Designing an antibody Fv against a bacterial DUF7831 domain-containing protein

Our target is a bacterial DUF7831 domain-containing protein, with the sequence: MALDTSRVPLRVRRQTWITRDDLKANRDVIYVYGDNVKREGRRGLAREMRGERNAHAISVSWGPFDPFLLETLEEAKQEIDRDLAALAARDAPFVIWPMAGIVPEFLTMPDELYRHLTLRARALLNVKDPV

We start from this Fv, numbered sequentially along each chain: VH: EVKLEESGGGLVQPGGSMKLSCAASGFEIYKIPVDWVRQSPEKGLEWVAEIENVAGRIAIHYAESVKGRFTVSRDDSKSSVYLQMNSLRAEDTGIYYCSGLAGEYWGQGTLVTVSA VL: QVVLTQSPGIMSASPGEKVTITCSASSSIDDVYWFQQKPGTSPKLWIYSTSSLFSGVPARFRGSGSGTSYSLTISRMEAEDAATYYCQQDDKYPYTFGGGTKLEIK

Predicted starting complex, target first:
């Protein structure tokens, strides 16, 4: 995926405690969270954020019980890249990135996917420590 | 292999207190959502409480029937979640399970009997 | 709170029969979980997100439904399917379970 450097990157701000009420109160900014490709289950930040129009998910697993695995590494990278590119293309004064990162504590990805997400989020959005 | 094991159940009089433990092996317990679920013949399965780390904060929720009487806590160094039960009533009698990651893991249960 | 009502409470089925058990919610929810429990053992996750079979669950099981009406169906009953089945919602706090359906083999 080619990086479009002709556009000023979205400003990124960090927030420790994110609630659904925060999203409802701040409709002009985008809140980012990690989710599964199926967008199912109600654990982690997905419980607070999924369904709100200013929430933006970055895929970090296939399903609520289906982690990304080495067997589907390239497909997983494509999902991550697609979600990050879509975020970078949105129009907002800034985005809110969780202070603890977007990979829920109950989830583990292969090390290569942590590296891929980190590099792509930095390149597209200038986000440090996205995971 | 992730395993959960409850302990601490037994016989207690109404109005008494008891502390249950849920110990994890094969995984750090703070990384998964943990629910306390109890079971009795009269009520079947009943959700009691949940503890979860959500983006660096601890979220705890209780069933209405136990609010103010039960307290969930966690000791990460022992990879354990606890349920402190106070002001116990006969209707609190049942098998108490800890359940992890939306029901993917269950311990064997520990029996709590509240009887005069 | 969302009350889940399961029907029937108890039923028997012969091997090969189609079995349907229902779970009705007192208000609309997004989906349900189903748990299987055999005597003397802990519950096991059986179906999640209404219709997704958990790992290892036989293909003869099916979950369906939406809103306030959900069901678990076994296309052809087998002896090993005899158990108690519980539906659960985690859409709204407090989380709630149905009262259970005890399924026996004839």
């Amino acid at each position: 995926m080619a990086l479009d450097t002709s556009r000023v990157p979205l400003r990124v701000r960090r927030q420790t405690w994110i609630t659904r009420d925060d999203l409802k109160a701040n409709r002009d900014v985008i809140y980012v969270y990690g989710d599964n490709v199926k967008r199912e289950g109600r654990r982690g930040l997905a419980r607070e954020m999924r369904g709100e129009r200013n929430a933006h998910a970055i895929s970090v697993s296939w399903g609520p019980f289906d982690p990304f695995l080495l067997e589907t590494l390239e497909e997983a990278k494509q999902e991550i890249d697609r979600d990050l590119a879509a975020l970078a293309a949105r129009d907002a004064p800034f985005v809110i990135w969780p202070m603890a990162g977007i990979v829920p504590e109950f989830l583990t990805m292969p090390d290569e996917l942590y590296r891929h997400l980190t590099l792509r989020a930095r390149a597209l959005l200038n986000v440090k420590d996205p995971v | 292999e992730v395993k959960l094991e409850e302990s601490g159940g037994g016989l207690v009089q109404p109005g008494g207190s008891m502390k249950l433990s849920c110990a994890a092996s094969g995984f750090e317990i703070y990384k998964i959502p943990v629910d306390w679920v109890r079971q009795s013949p009269e009520k079947g399965l009943e959700w009691v409480a949940e503890i979860e780390n959500v983006a660096g904060r601890i979220a705890i929720h209780y069933a209405e029937s136990v609010k103010g009487r039960f307290t969930v806590s966690r000791d990460d160094s022992k990879s354990s979640v606890y349920l402190q039960m106070n002001s116990l009533r006969a209707e609190d009698t049942g098998i108490y399970y800890c359940s992890g990651l939306a029901g993917e893991y269950w311990g064997q249960g520990t029996l709590v009997t509240v009887s005069a | 709170q969302v009350v889940l009502t399961q029907s029937p409470g108890i039923m028997s089925a012969s091997p090969g029969e189609k079995v349907t058990i229902t779970c009705s919610a007192s208000s609309s929810i997004d989906d349900v979980y189903w748990f299987q429990q055999k005597p003397g053992t802990s519950p096991k996750l059986w179906i999640y997100s209404t219709s997704s079979l958990f790992s290892g669950v036989p293909a003869r099981f099916r979950g369906s439904g939406s809103g306030t009406s959900y069901s678990l169906t076994i296309s052809r009953m087998e002896a090993e399917d005899a158990a108690t089945y519980y539906c659960q919602q985690d859409d709204k706090y407090p989380y709630t379970f149905g009262g259970g359906t005890k399924l026996e083999i004839k």

The complexes here are computer models, and every binding outcome is a prediction drawn from them.

We begin with heavy-chain A55F and G56L plus light-chain Y48W, a combination predicted to be strongly deleterious. Originally, A55 rests against target L45, G56 grazes target A100, and Y48 lies against target P64 and F65. Afterward, the Fv has no reliable placement. All three side chains grow, so crowding is plausible, but we cannot blame any one.

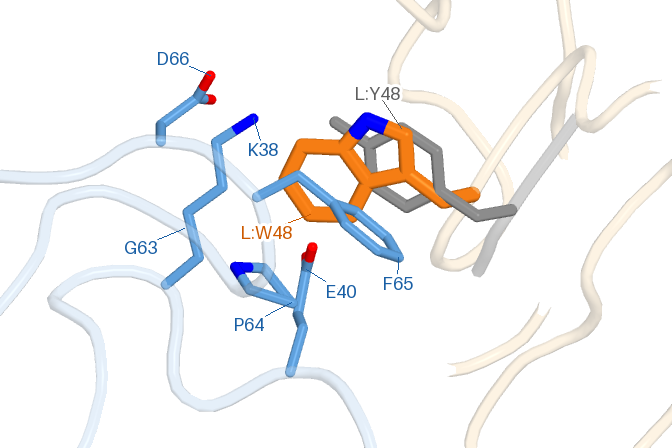
Light-chain Y48W near target P64 and F65, with the old side chain gray, the new one orange and target residues blue. Here and below, any dashes link polar atoms that lie close in one sampled model; the description keeps to bonds found in a majority of the models.

Next, light-chain Y48F and F54V are together predicted to be strongly deleterious. Both original rings touch target F65, and the mutant has no dependable binding orientation. Disturbing that aromatic cluster may be the cause.

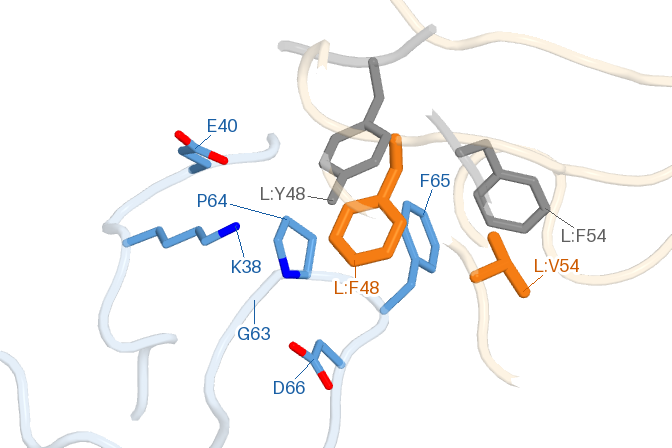
Light-chain Y48F and F54V around target P64, F65 and D66.

Pairing heavy-chain F27I with light-chain S49Q is also predicted to be highly deleterious. F27 has no consistent target contact, while S49, in CDR-L2, hydrogen-bonds to target E40. With the mutant's placement uncertain, we cannot tell which change matters.

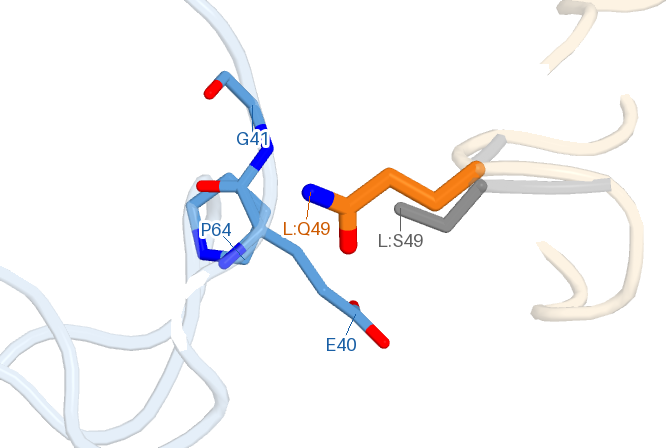
Light-chain S49Q, overlaid on the earlier design's pose, beside target E40, G41 and P64.

For light-chain F54L with Y95E, the prediction is again strongly deleterious. F54 sits against target F65, and Y95, in CDR-L3, packs against and hydrogen-bonds to target R43 and R47. Glutamate might seem a natural partner for arginines, yet no convincing complex emerges. Losing either ring could be responsible.

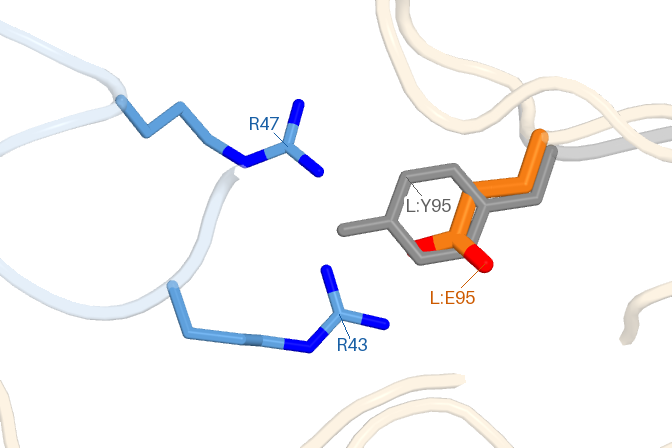
Light-chain Y95E beside target R43 and R47.

Now we try light-chain Y93E alone, and it is predicted to be strongly deleterious. The tyrosine lies against target R47, whereas the glutamate variant finds no reliable orientation. This suggests that a broad ring serves that arginine better than an opposite charge.

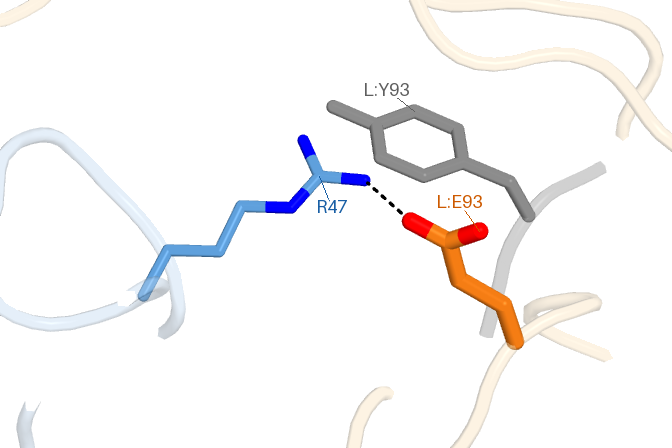
Light-chain Y93E beside target R47.

Light-chain Y48F by itself is predicted to be highly deleterious. This framework residue loses only a hydroxyl, yet the model no longer places the Fv with confidence. Its original contacts, packing against target P64 and F65, don't explain such sensitivity.

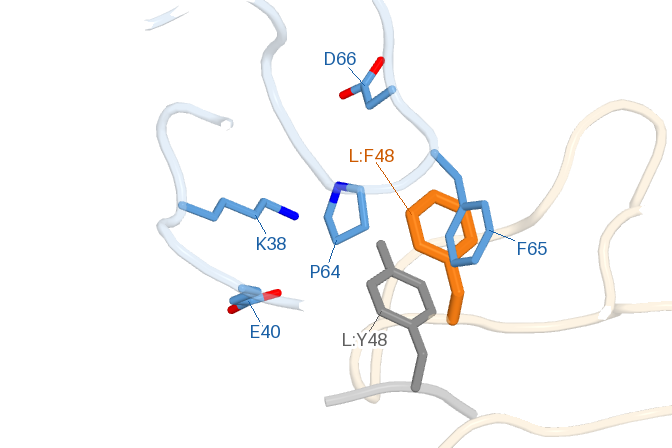
Light-chain Y48F near target P64, F65 and D66.

Heavy-chain G56L alone is predicted to be deleterious. Where glycine only brushed target A100, leucine reaches T16, M99 and A100. So added contact need not help; perhaps CDR-H2 pays for losing glycine's flexibility. Our working design is still the starting Fv.

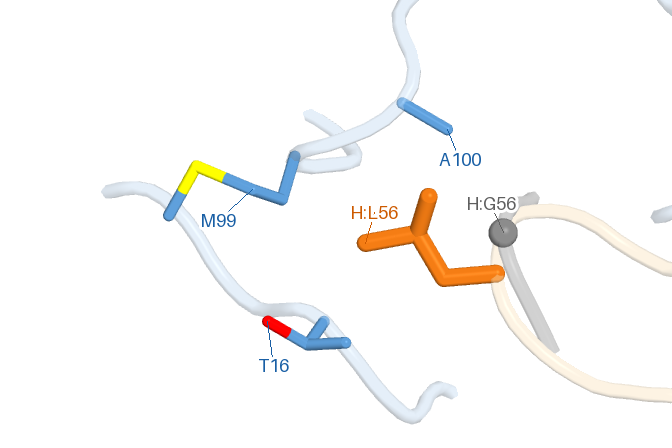
Heavy-chain G56L against target T16, M99 and A100.

The next step combines heavy-chain V54I, G56L and L101N, and is predicted to be beneficial. I54 keeps valine's contacts with target G44 and L45 and adds E48, while L56 again meets T16, M99 and A100. In CDR-H3, position 101 trades hydrophobic contact with target F106 for packing and a hydrogen bond with R43. Elsewhere, light-chain S52 gains a hydrogen bond to target K38, but heavy-chain E50 loses its salt bridge to R43, and light-chain D31 approaches the like-charged target E40. Since G56L alone scores poorly, its companions presumably offset or accommodate it. All three enter the working design.

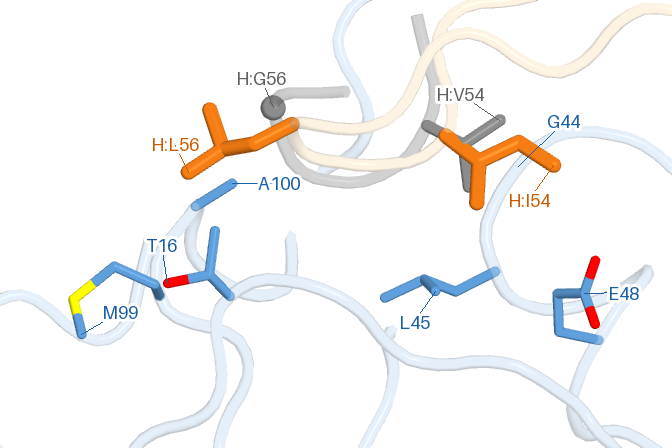
Heavy-chain V54I and G56L near target G44, L45, E48, M99 and A100.

We add heavy-chain A55N and light-chain Y95F, and this too is predicted to be beneficial. Alanine touched only target L45. Asparagine packs against T16, L45 and P98 and hydrogen-bonds to the backbone of Q15, T16, M99 and A100; its compact amide, both donor and acceptor, suits exposed backbone. F95 gives up a hydrogen bond to target R47 but stays against it, and the unfavorable approach of light-chain D31 to target E40 disappears. The asparagine network is a tempting explanation, though neither mutation is tested alone. We keep both.

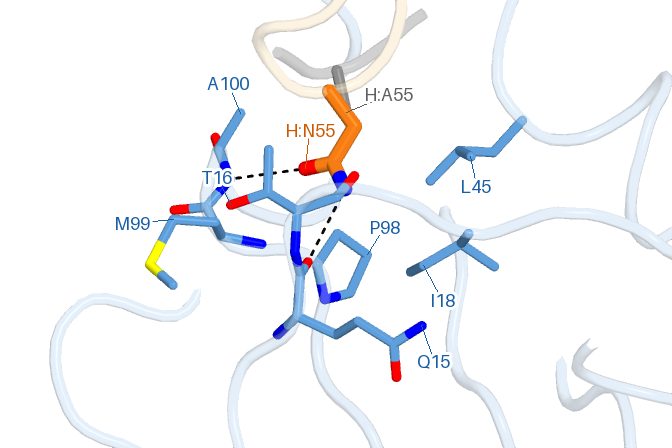
Heavy-chain A55N among target Q15, T16, L45, P98, M99 and A100.

Heavy-chain E104M, in CDR-H3, is predicted to be strongly deleterious. Both side chains touch target F65, so a more hydrophobic partner brings no evident reward. Meanwhile, light-chain Y48 gains contact with target D66, light-chain S49 stops packing against target E40, and light-chain D31 nears E40 again. The glutamate may help hold the neighboring loops in position. We leave it in place.

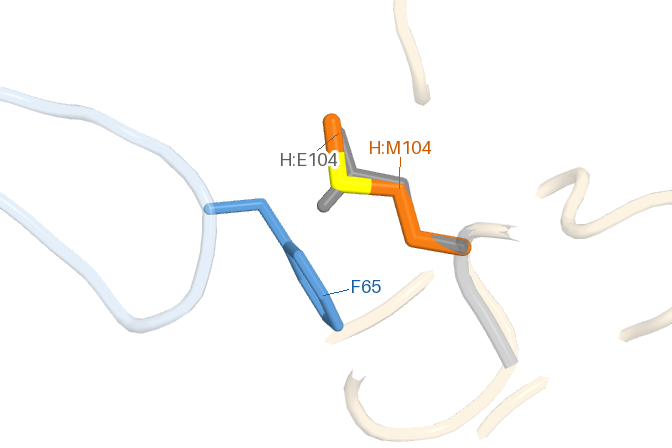
Heavy-chain E104M beside target F65.

Nearby, heavy-chain A102S is predicted to be beneficial. Alanine packs against target R43, while serine only skims R43 and F65, and light-chain Y33 loses contact with F65. These contacts don't account for the gain, although a small polar residue may suit the charged surroundings. Serine joins the working design.

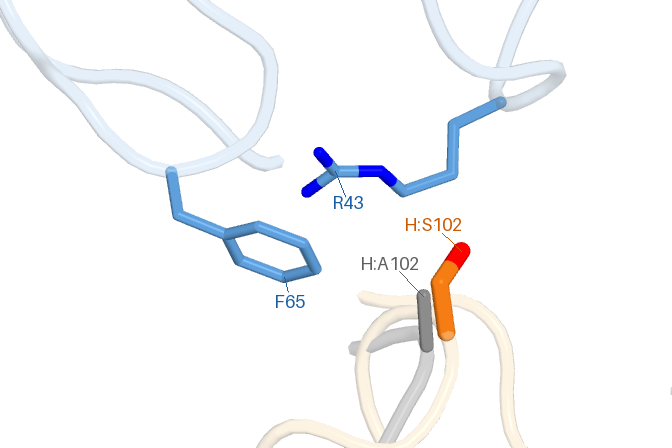
Heavy-chain A102S near target R43 and F65.

In CDR-H1, heavy-chain Y30F with K31R is predicted to be roughly neutral. Position 30 largely withdraws from target E105. R31 retains lysine's packing on E105 and its backbone hydrogen bond with target F106, and adds a hydrogen bond to the E105 backbone. Gains and losses may cancel, and neither mutation is kept.

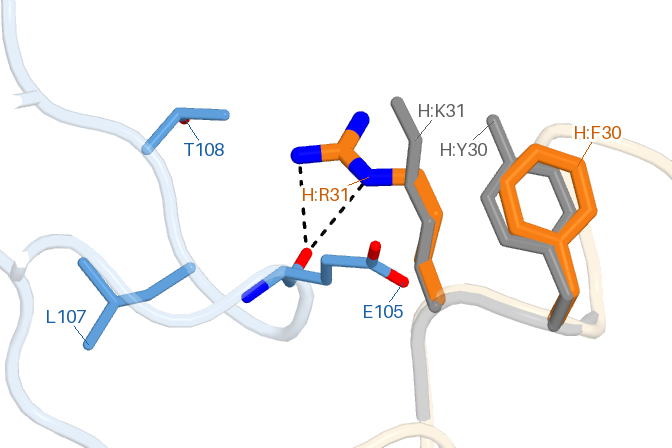
Heavy-chain Y30F and K31R near target E105, L107 and T108.

Light-chain Y48L is predicted to be deleterious. In the working design, Y48 also hydrogen-bonds to target D66. Leucine preserves the packing against P64 and F65 but cannot make that bond, and light-chain S49 loses its hydrogen bond to target E40 as light-chain S52 gains one. Tyrosine's particular shape and polarity seem to matter, so it stays.

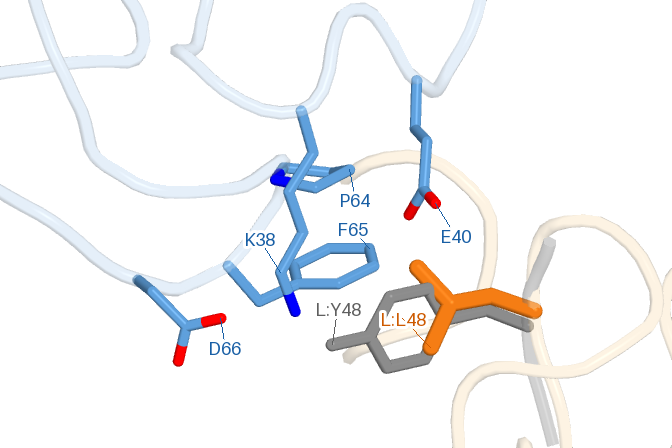
Light-chain Y48L near target E40, P64, F65 and D66.

Heavy-chain I32P with L56F is predicted to be about neutral. Proline gives up most of isoleucine's contact with target F106, while phenylalanine covers target M99 and A100 much as leucine does. Light-chain Y33 regains contact with target F65, but we see no net advantage and keep neither mutation.

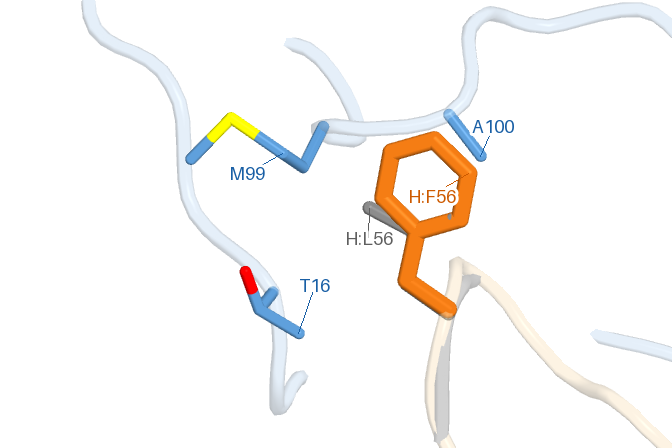
Heavy-chain L56F near target T16, M99 and A100.

Our best design therefore carries heavy-chain V54I, A55N, G56L, L101N and A102S, plus light-chain Y95F. It is predicted to bind far better than the starting Fv, with a confidently modeled interface.

Here is its sequence: VH: EVKLEESGGGLVQPGGSMKLSCAASGFEIYKIPVDWVRQSPEKGLEWVAEIENINLRIAIHYAESVKGRFTVSRDDSKSSVYLQMNSLRAEDTGIYYCSGNSGEYWGQGTLVTVSA VL: QVVLTQSPGIMSASPGEKVTITCSASSSIDDVYWFQQKPGTSPKLWIYSTSSLFSGVPARFRGSGSGTSYSLTISRMEAEDAATYYCQQDDKYPFTFGGGTKLEIK

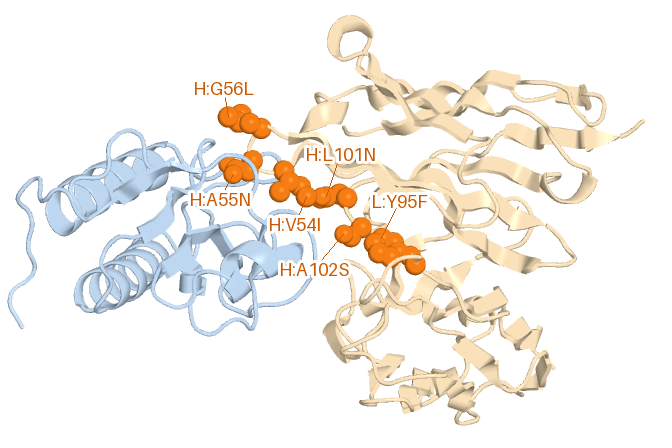
The whole final complex, with the target pale blue, the binder pale orange and side chains that differ from the start as orange spheres.

So what does this target want? Around its R42, R43 and R47, the predictions favor mixed chemistry: acidic light-chain D30 and D91 for R42, polar heavy-chain N101 for R43 with a small S102 alongside, and rings at light-chain 93 and 95 for R47. The target's P64 and F65 patch favors light-chain Y48 and heavy-chain E104, with light-chain F54 completing the packing and S49 bonding to nearby target E40.

Along CDR-H2, the favored arrangement is a backbone-binding asparagine at heavy-chain 55 between hydrophobic residues at 54 and 56, which cover target L45, M99 and A100. Heavy-chain residues 30 to 32 hold target E105 and F106 and tolerate some variation. The predictions argue against replacing light-chain Y48, swapping the rings beside target R47 for glutamate, putting methionine at heavy-chain 104, or introducing leucine at heavy-chain 56 on its own.